Designing a minibinder for a halobacterial output domain

The target is a halobacterial output domain-containing protein, or possibly one domain of it: MNSQELASPTLTVVELIAEKEKVDPVELQPPLHSVVDTEALDRMIESMSGDGRVEFQYCDYQVTVFGSGEVKIARITNNQSSSLVG

The starting design is a minibinder of 92 residues: PPEEDAREFIKFVKLLYMVSKNKRPFGRRLRKAVKAFIMLLREYTDDEEEIERLARKVAEKLRELVYVPDEEIDEALEELEEEVVEILRRLQ

Predicted starting complex, target first:
Amino acid sequence: MNSQELASPTLTVVELIAEKEKVDPVELQPPLHSVVDTEALDRMIESMSGDGRVEFQYCDYQVTVFGSGEVKIARITNNQSSSLVG
Amino acid sequence: PPEEDAREFIKFVKLLYMVSKNKRPFGRRLRKAVKAFIMLLREYTDDEEEIERLARKVAEKLRELVYVPDEEIDEALEELEEEVVEILRRLQ
Repeated sequence: MNSQELASPTLTVVELIAEKEKVDPVELQPPLHSVVDTEALDRMIESMSGDGRVEFQYCDYQVTVFGSGEVKIARITNNQSSSLVG
Repeated sequence: PPEEDAREFIKFVKLLYMVSKNKRPFGRRLRKAVKAFIMLLREYTDDEEEIERLARKVAEKLRELVYVPDEEIDEALEELEEEVVEILRRLQ
């Protein structure tokens, strides 16, 4: 079942990280909702322009979610900035 | 195949549960689960009246999950999976 119509930023983040970690998405720990308000994340991304973005850290990844729905993740290193502005 | 499709649907419902802080946002996300089930039913039948009837039946079962204690959710999902398998098999 291709679920493009069912996708949301929250689901995309969890599925992408689970794929990288080679685990079932339902097994990720800690749960994403303990790190960010997942309902708020989805609503904000779905309402913003494609140029907007939200960034946070989860499961040792720097996560960037764009208003377009694109999600980029990068494994965190000790030298990585926690801010992408500037 | 009905068993694989039902399992995939239930994994999606469980994922909606797992990304939700509590039952209220989970309940709001169940609209996505009903939509997913309708999309699945369309793989098995073109009968719109039957799709609507079955979607309403499963939507009722999905909403009941909001009231299931967290420690019982996996058992409730297994029961729903069996029901979905039976539904899909009848459409074949």

The site on the target includes a nonpolar stretch formed by Leu6, Leu11, Pro25 and Val26, along with His33, Thr38 and the acidic Asp24, Glu39 and Asp42. The binder faces it with its first two helices and the loop between them. Each round changes the running best, which at first is the starting design. All structures and effects here are computed, not measured by experiment.

Can you tell me whether tyrosine in place of Arg28, with methionine in place of Arg29, improves or worsens binding? Prediction: it worsens it greatly. These arginines in the binder's second helix form salt bridges with the target's Glu39 and Asp42, respectively, although Arg28 also lies near the like charge of the target's Arg43. The variant has no reliable bound position. Losing positive charge opposite an acidic patch is a plausible cause, but we cannot divide the blame between the changes.

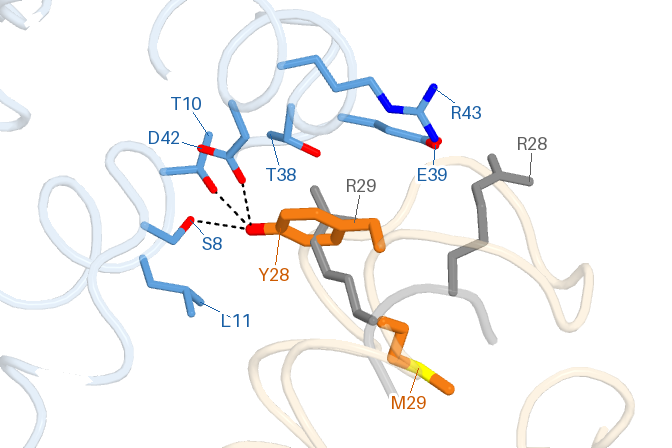
Tyrosine and methionine in place of Arg28 and Arg29 near the target's Glu39, Asp42 and Arg43, with old side chains gray, new ones orange and target residues blue. The close-ups each come from a single predicted structure, whose polar contacts are dashed; the text goes by what most predictions agree on, which may be fewer bonds.

Is this binder improved by lysine in place of Arg29? Prediction: it appears not; binding is far worse. Lysine keeps the positive charge that pairs with the target's Asp42, yet the complex cannot be modelled with confidence. Charge alone therefore seems insufficient. Arginine reaches farther, and its flat guanidinium group can donate hydrogen bonds in several directions.

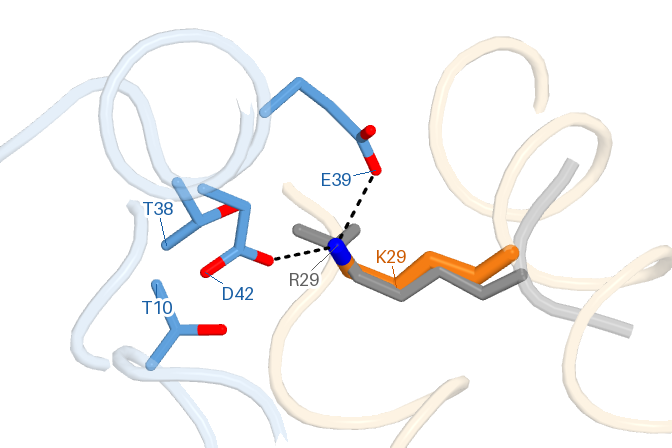
Lysine in place of Arg29, near the target's Thr38, Glu39 and Asp42.

What does lysine in place of Met18, with serine in place of Tyr67, do to the interaction? Prediction: it tightens it greatly. Met18, in the first helix, only grazes the target's Val26, Pro31 and His33, whereas lysine rests against Val26. Position 67, in the third helix, has no lasting contact with the target before or after, and the binder's Glu8 loses its hydrogen bond and packing with the target's Met1. Lysine's hydrocarbon stem can cover a valine while its charge suits an acidic target, but neither change is tested alone, so the credit belongs to the pair. Both are carried forward in the new running best.

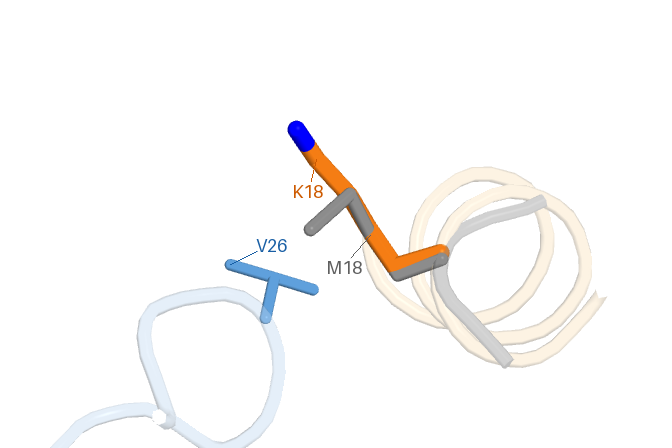
Lysine in place of Met18, beside the target's Val26.

What is your best estimate of the effect of tyrosine in place of Phe12, with valine in place of Leu15? Prediction: binding weakens sharply, by this estimate. Both sit in the first helix, where Phe12 lies against the target's Leu6 and Leu11, and Leu15 against its Leu11, Glu15, Pro25 and Val26. The variant finds no convincing fit. Tyrosine brings a hydroxyl to a greasy surface, while valine is shorter and less suited to a helix, so either could be responsible.

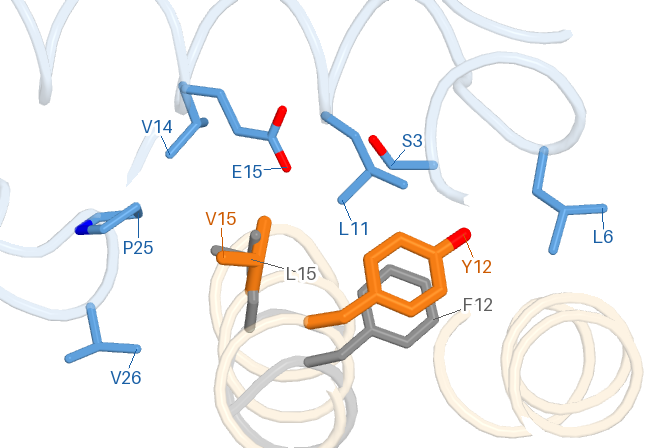
Tyrosine and valine in place of Phe12 and Leu15, with the target's Leu6, Leu11, Glu15, Pro25 and Val26.

What's the effect on binding of valine in place of Pro2? Prediction: negative. Neither residue keeps in touch with the target from this spot at the start of the first helix. Elsewhere, the binder's Arg29 even gains a hydrogen bond to the backbone of the target's Thr38. The contacts do not explain the decline.

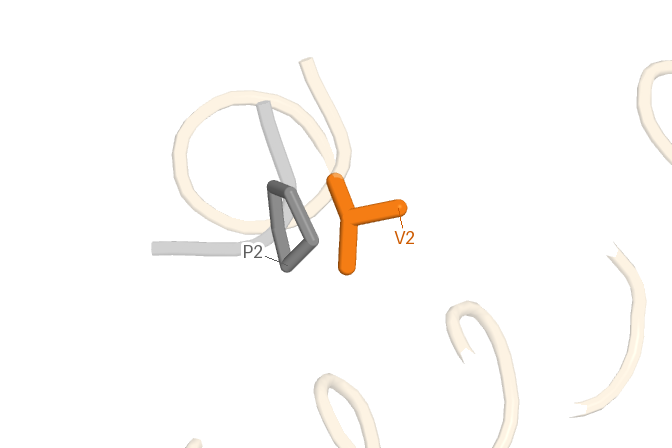
Valine in place of Pro2, with no target residue close enough to be drawn.

Does leucine in place of Arg29, with valine in place of Lys32, undermine what the running best does well? Prediction: yes, severely. In the running best, Arg29 hydrogen-bonds to the target's Thr38 as well as pairing with Asp42. Lys32, a turn along the second helix, leans on the target's Leu6 and hydrogen-bonds to the backbone of its Ala7. Neither new side chain can make such bonds, which may be why the variant's placement is uncertain. The separate worth of Lys32 remains unknown.

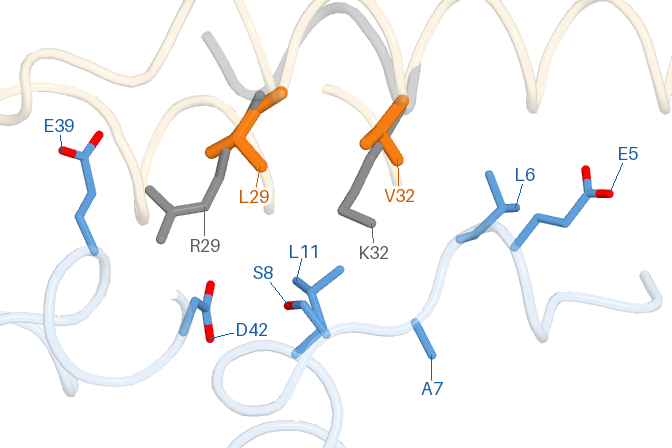
Leucine and valine in place of Arg29 and Lys32, laid onto the earlier design's pose near the target's Leu6, Ala7 and Asp42.

Can you tell me whether isoleucine in place of the binder's Pro25 improves or worsens binding? Prediction: it worsens it by a wide margin. This proline, early in the second helix, nestles against the target's Glu39, and with isoleucine no dependable complex emerges. Proline restrains the backbone and often suits the start of a helix, so it may help to position the nearby arginines.

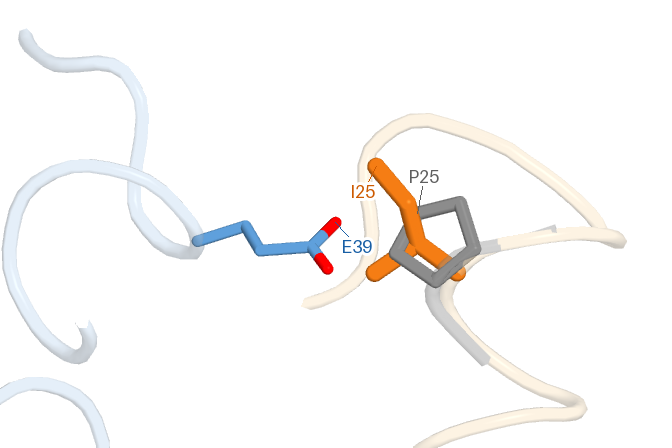
Isoleucine in place of the binder's Pro25, beside the target's Glu39.

Is the binder improved by phenylalanine in place of Lys21? Prediction: it appears not; binding falls steeply. Lys21 lies along the target's His33 from the loop between the first two helices. An aromatic ring could in principle stack on histidine, but this variant cannot be placed with confidence. The spot may call for a long, flexible, charged side chain.

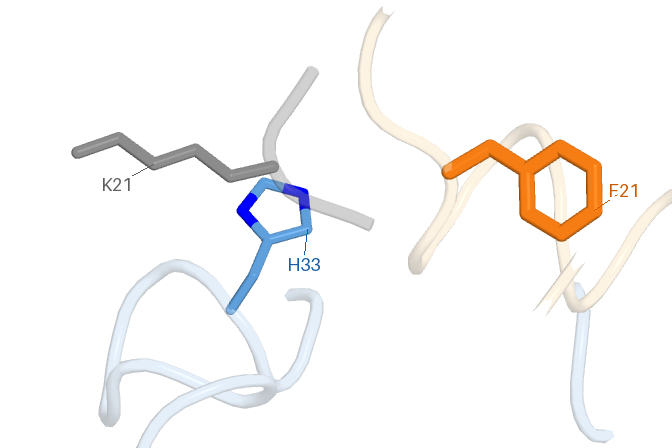
Phenylalanine in place of Lys21, laid onto the earlier design's pose beside the target's His33.

What does tyrosine in place of Phe12, with alanine in place of Val19, do to the interaction? Prediction: it loosens it greatly. Val19, late in the first helix, presses on the target's Thr10 and Leu11, and its backbone hydrogen-bonds to the target's Thr38. Alanine could keep that bond but would fill less space, and tyrosine again puts a hydroxyl near the target's leucines. No clear binding arrangement remains. Tyrosine has now appeared in two poor variants, but always with a partner, so its own effect is unsettled.

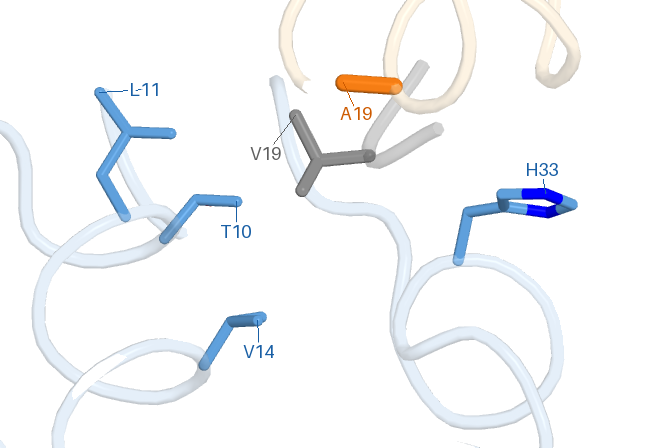
Alanine in place of Val19, laid onto the earlier design's pose near the target's Thr10 and Leu11.

Would you estimate that methionine in place of Lys11, with glycine in place of Leu15, strengthens, weakens or preserves binding? Prediction: it weakens it drastically. Lys11, in the first helix, forms a salt bridge with the target's Asp24 that methionine cannot make. Glycine removes the side chain covering the target's Leu11, Pro25 and Val26, and tends to destabilize helices. Either loss could explain why the model cannot settle on a complex.

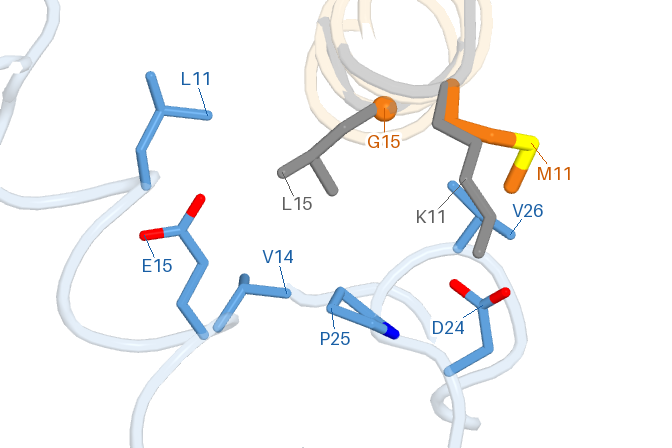
Methionine and glycine in place of Lys11 and Leu15, laid onto the earlier design's pose near the target's Leu11, Asp24, Pro25 and Val26.

What's the effect on binding of histidine in place of Lys18, with proline in place of Ser20? Prediction: strongly negative. Lys18 rests on the target's Val26, while Ser20, in the loop, just brushes the target's His33. The variant has no trustworthy docked position. Histidine lacks lysine's long stem and most of its charge, and proline may distort the exit from the first helix, but this round cannot separate the two.

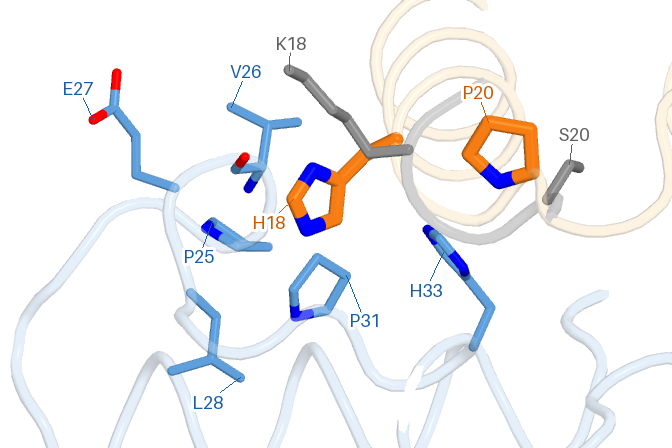
Histidine and proline in place of Lys18 and Ser20, near the target's Val26, Pro31 and His33.

Does histidine in place of Arg29 undermine the running best's hold on the target? Prediction: yes, badly. Histidine can form hydrogen bonds, but it is short and mostly neutral, a poor substitute for linking the target's Thr38 and Asp42. Again the fit is uncertain. Taken with lysine, and with the paired changes to methionine and leucine, this suggests that the position needs arginine's reach, shape and charge together.

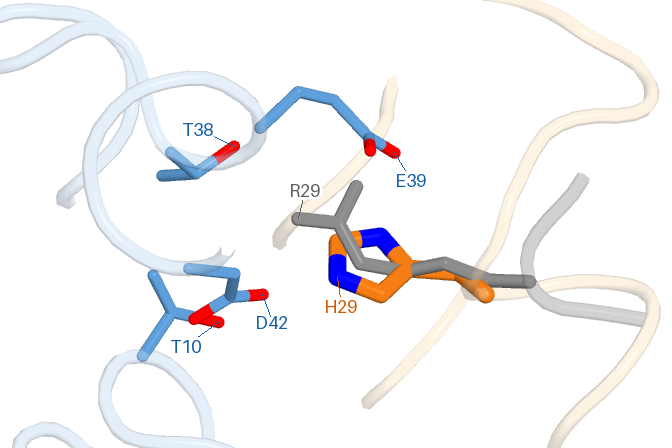
Histidine in place of Arg29, near the target's Thr38, Glu39 and Asp42.

Can you tell me whether threonine in place of Ser20, with asparagine in place of Lys21, improves or worsens binding? Prediction: it worsens it greatly. Both loop residues lie by the target's His33, with Lys21 making the firmer contact, and the new loop yields no credible complex. Like phenylalanine, asparagine gives up lysine's charge and flexible reach, though threonine's extra branch could also disturb the loop.

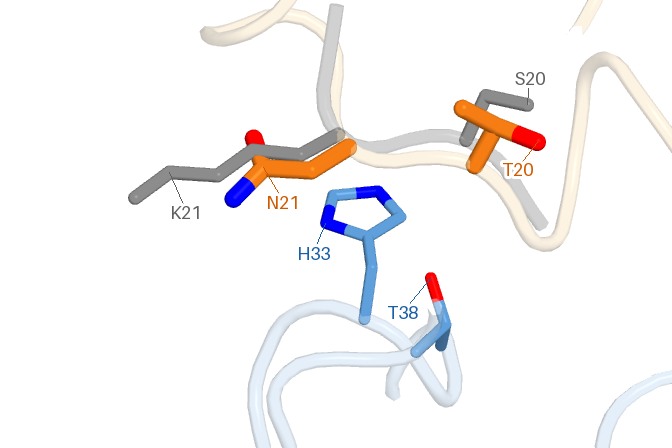
Threonine and asparagine in place of Ser20 and Lys21, near the target's His33 and Thr38.

Is the binder improved by arginine in place of Phe12? Prediction: it appears not; binding is much worse. The ring that covers the target's Leu6 and Leu11 gives way to a charged group, and the binder's position becomes doubtful. Even on an acidic target, positive charge seems a poor trade for a ring against leucines.

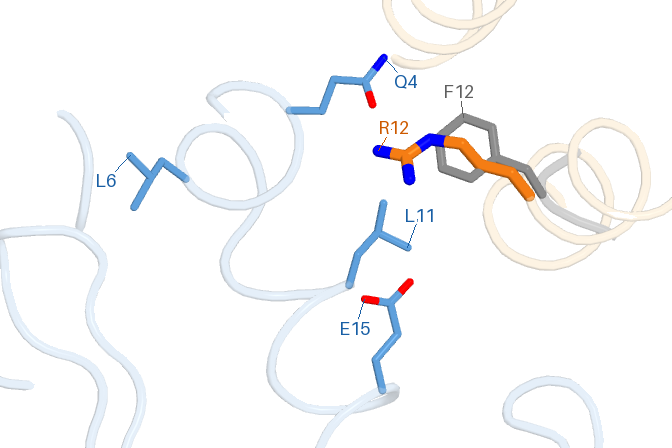
Arginine in place of Phe12, near the target's Leu6, Leu11 and Glu15.

What does histidine in place of the binder's Met39 do to the interaction? Prediction: it loosens it greatly. Methionine, in the second helix, lies against the target's Leu6. Histidine gives up that contact and hydrogen-bonds to the target's Glu5 instead. A hydrogen bond that must compete with water probably cannot repay the lost nonpolar packing.

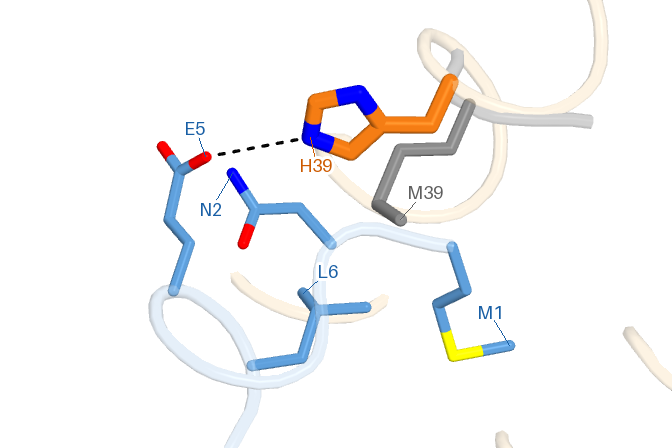
Histidine in place of the binder's Met39, near the target's Glu5 and Leu6.

What is your best estimate of the effect of leucine in place of Phe12? Prediction: binding weakens sharply, by this estimate. Leucine is nonpolar, like the target's Leu6 and Leu11 that Phe12 touches, yet it gives no well-defined complex. Together with arginine and the tyrosine pairs, this suggests that the spot needs the size and flat shape of a ring with no polar group.

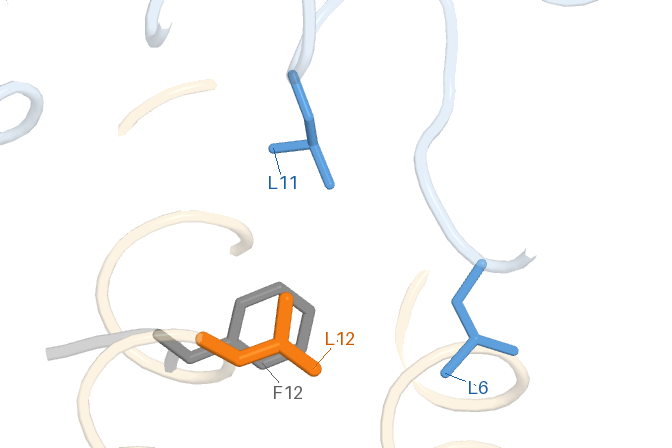
Leucine in place of Phe12, beside the target's Leu6 and Leu11.

What's the effect on binding of leucine in place of Lys14? Prediction: positive. Lys14, in the first helix, touches the target's Val26 without forming a salt bridge to the target, and leucine keeps that contact. The gain probably comes from a better nonpolar match to valine, perhaps helped by leucine's preference for helices. This change is carried forward.

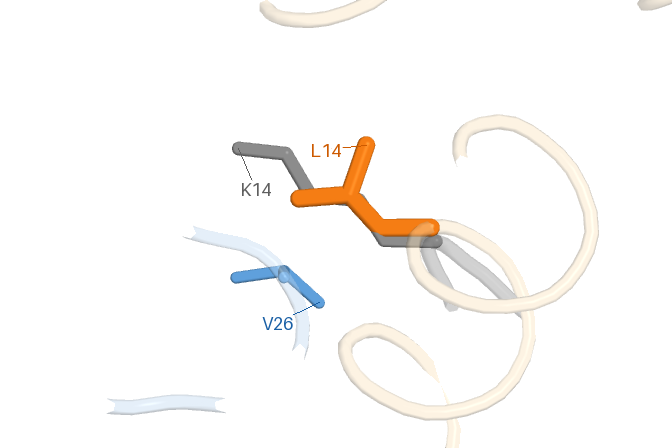
Leucine in place of Lys14, beside the target's Val26.

The overall best design carries Leu14, Lys18 and Ser67. It is predicted to bind far better than the starting design, and its interface is modelled with confidence. Its sequence is: PPEEDAREFIKFVLLLYKVSKNKRPFGRRLRKAVKAFIMLLREYTDDEEEIERLARKVAEKLRELVSVPDEEIDEALEELEEEVVEILRRLQ

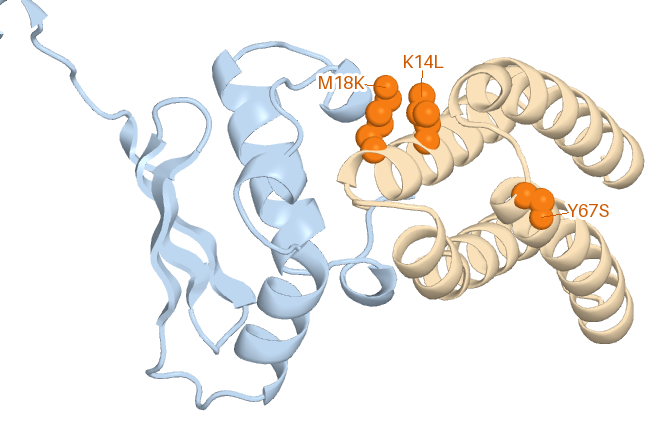
The whole final complex, with the target pale blue, the binder pale orange and the side chains that differ from the start as orange spheres.

So what does this target want from a binder? The predictions favor a closely fitted nonpolar center, with the binder's Phe12 over the target's Leu6 and Leu11, and Met39 against Leu6. The binder's Leu15 and Val19 extend that surface across the target's Leu11, though they are changed only in pairs. Beside the target's Val26, the predictions favor leucine at binder position 14 and lysine at 18, the latter supported only together with Ser67.

Around that center, they favor arginine at binder position 29 for the target's Thr38 and Asp42, lysine at 21 for its His33, and proline at 25 by its Glu39. On the weaker evidence of paired changes, they also favor keeping the binder's Lys11 and Arg28 opposite the target's Asp24 and Glu39, and Lys32 by the backbone of its Leu6 and Ala7. What they discourage is putting polar groups against the target's leucines, shrinking the central side chains, removing charges that have partners, and assuming that a similar residue will do, such as lysine for Arg29 or leucine for Phe12.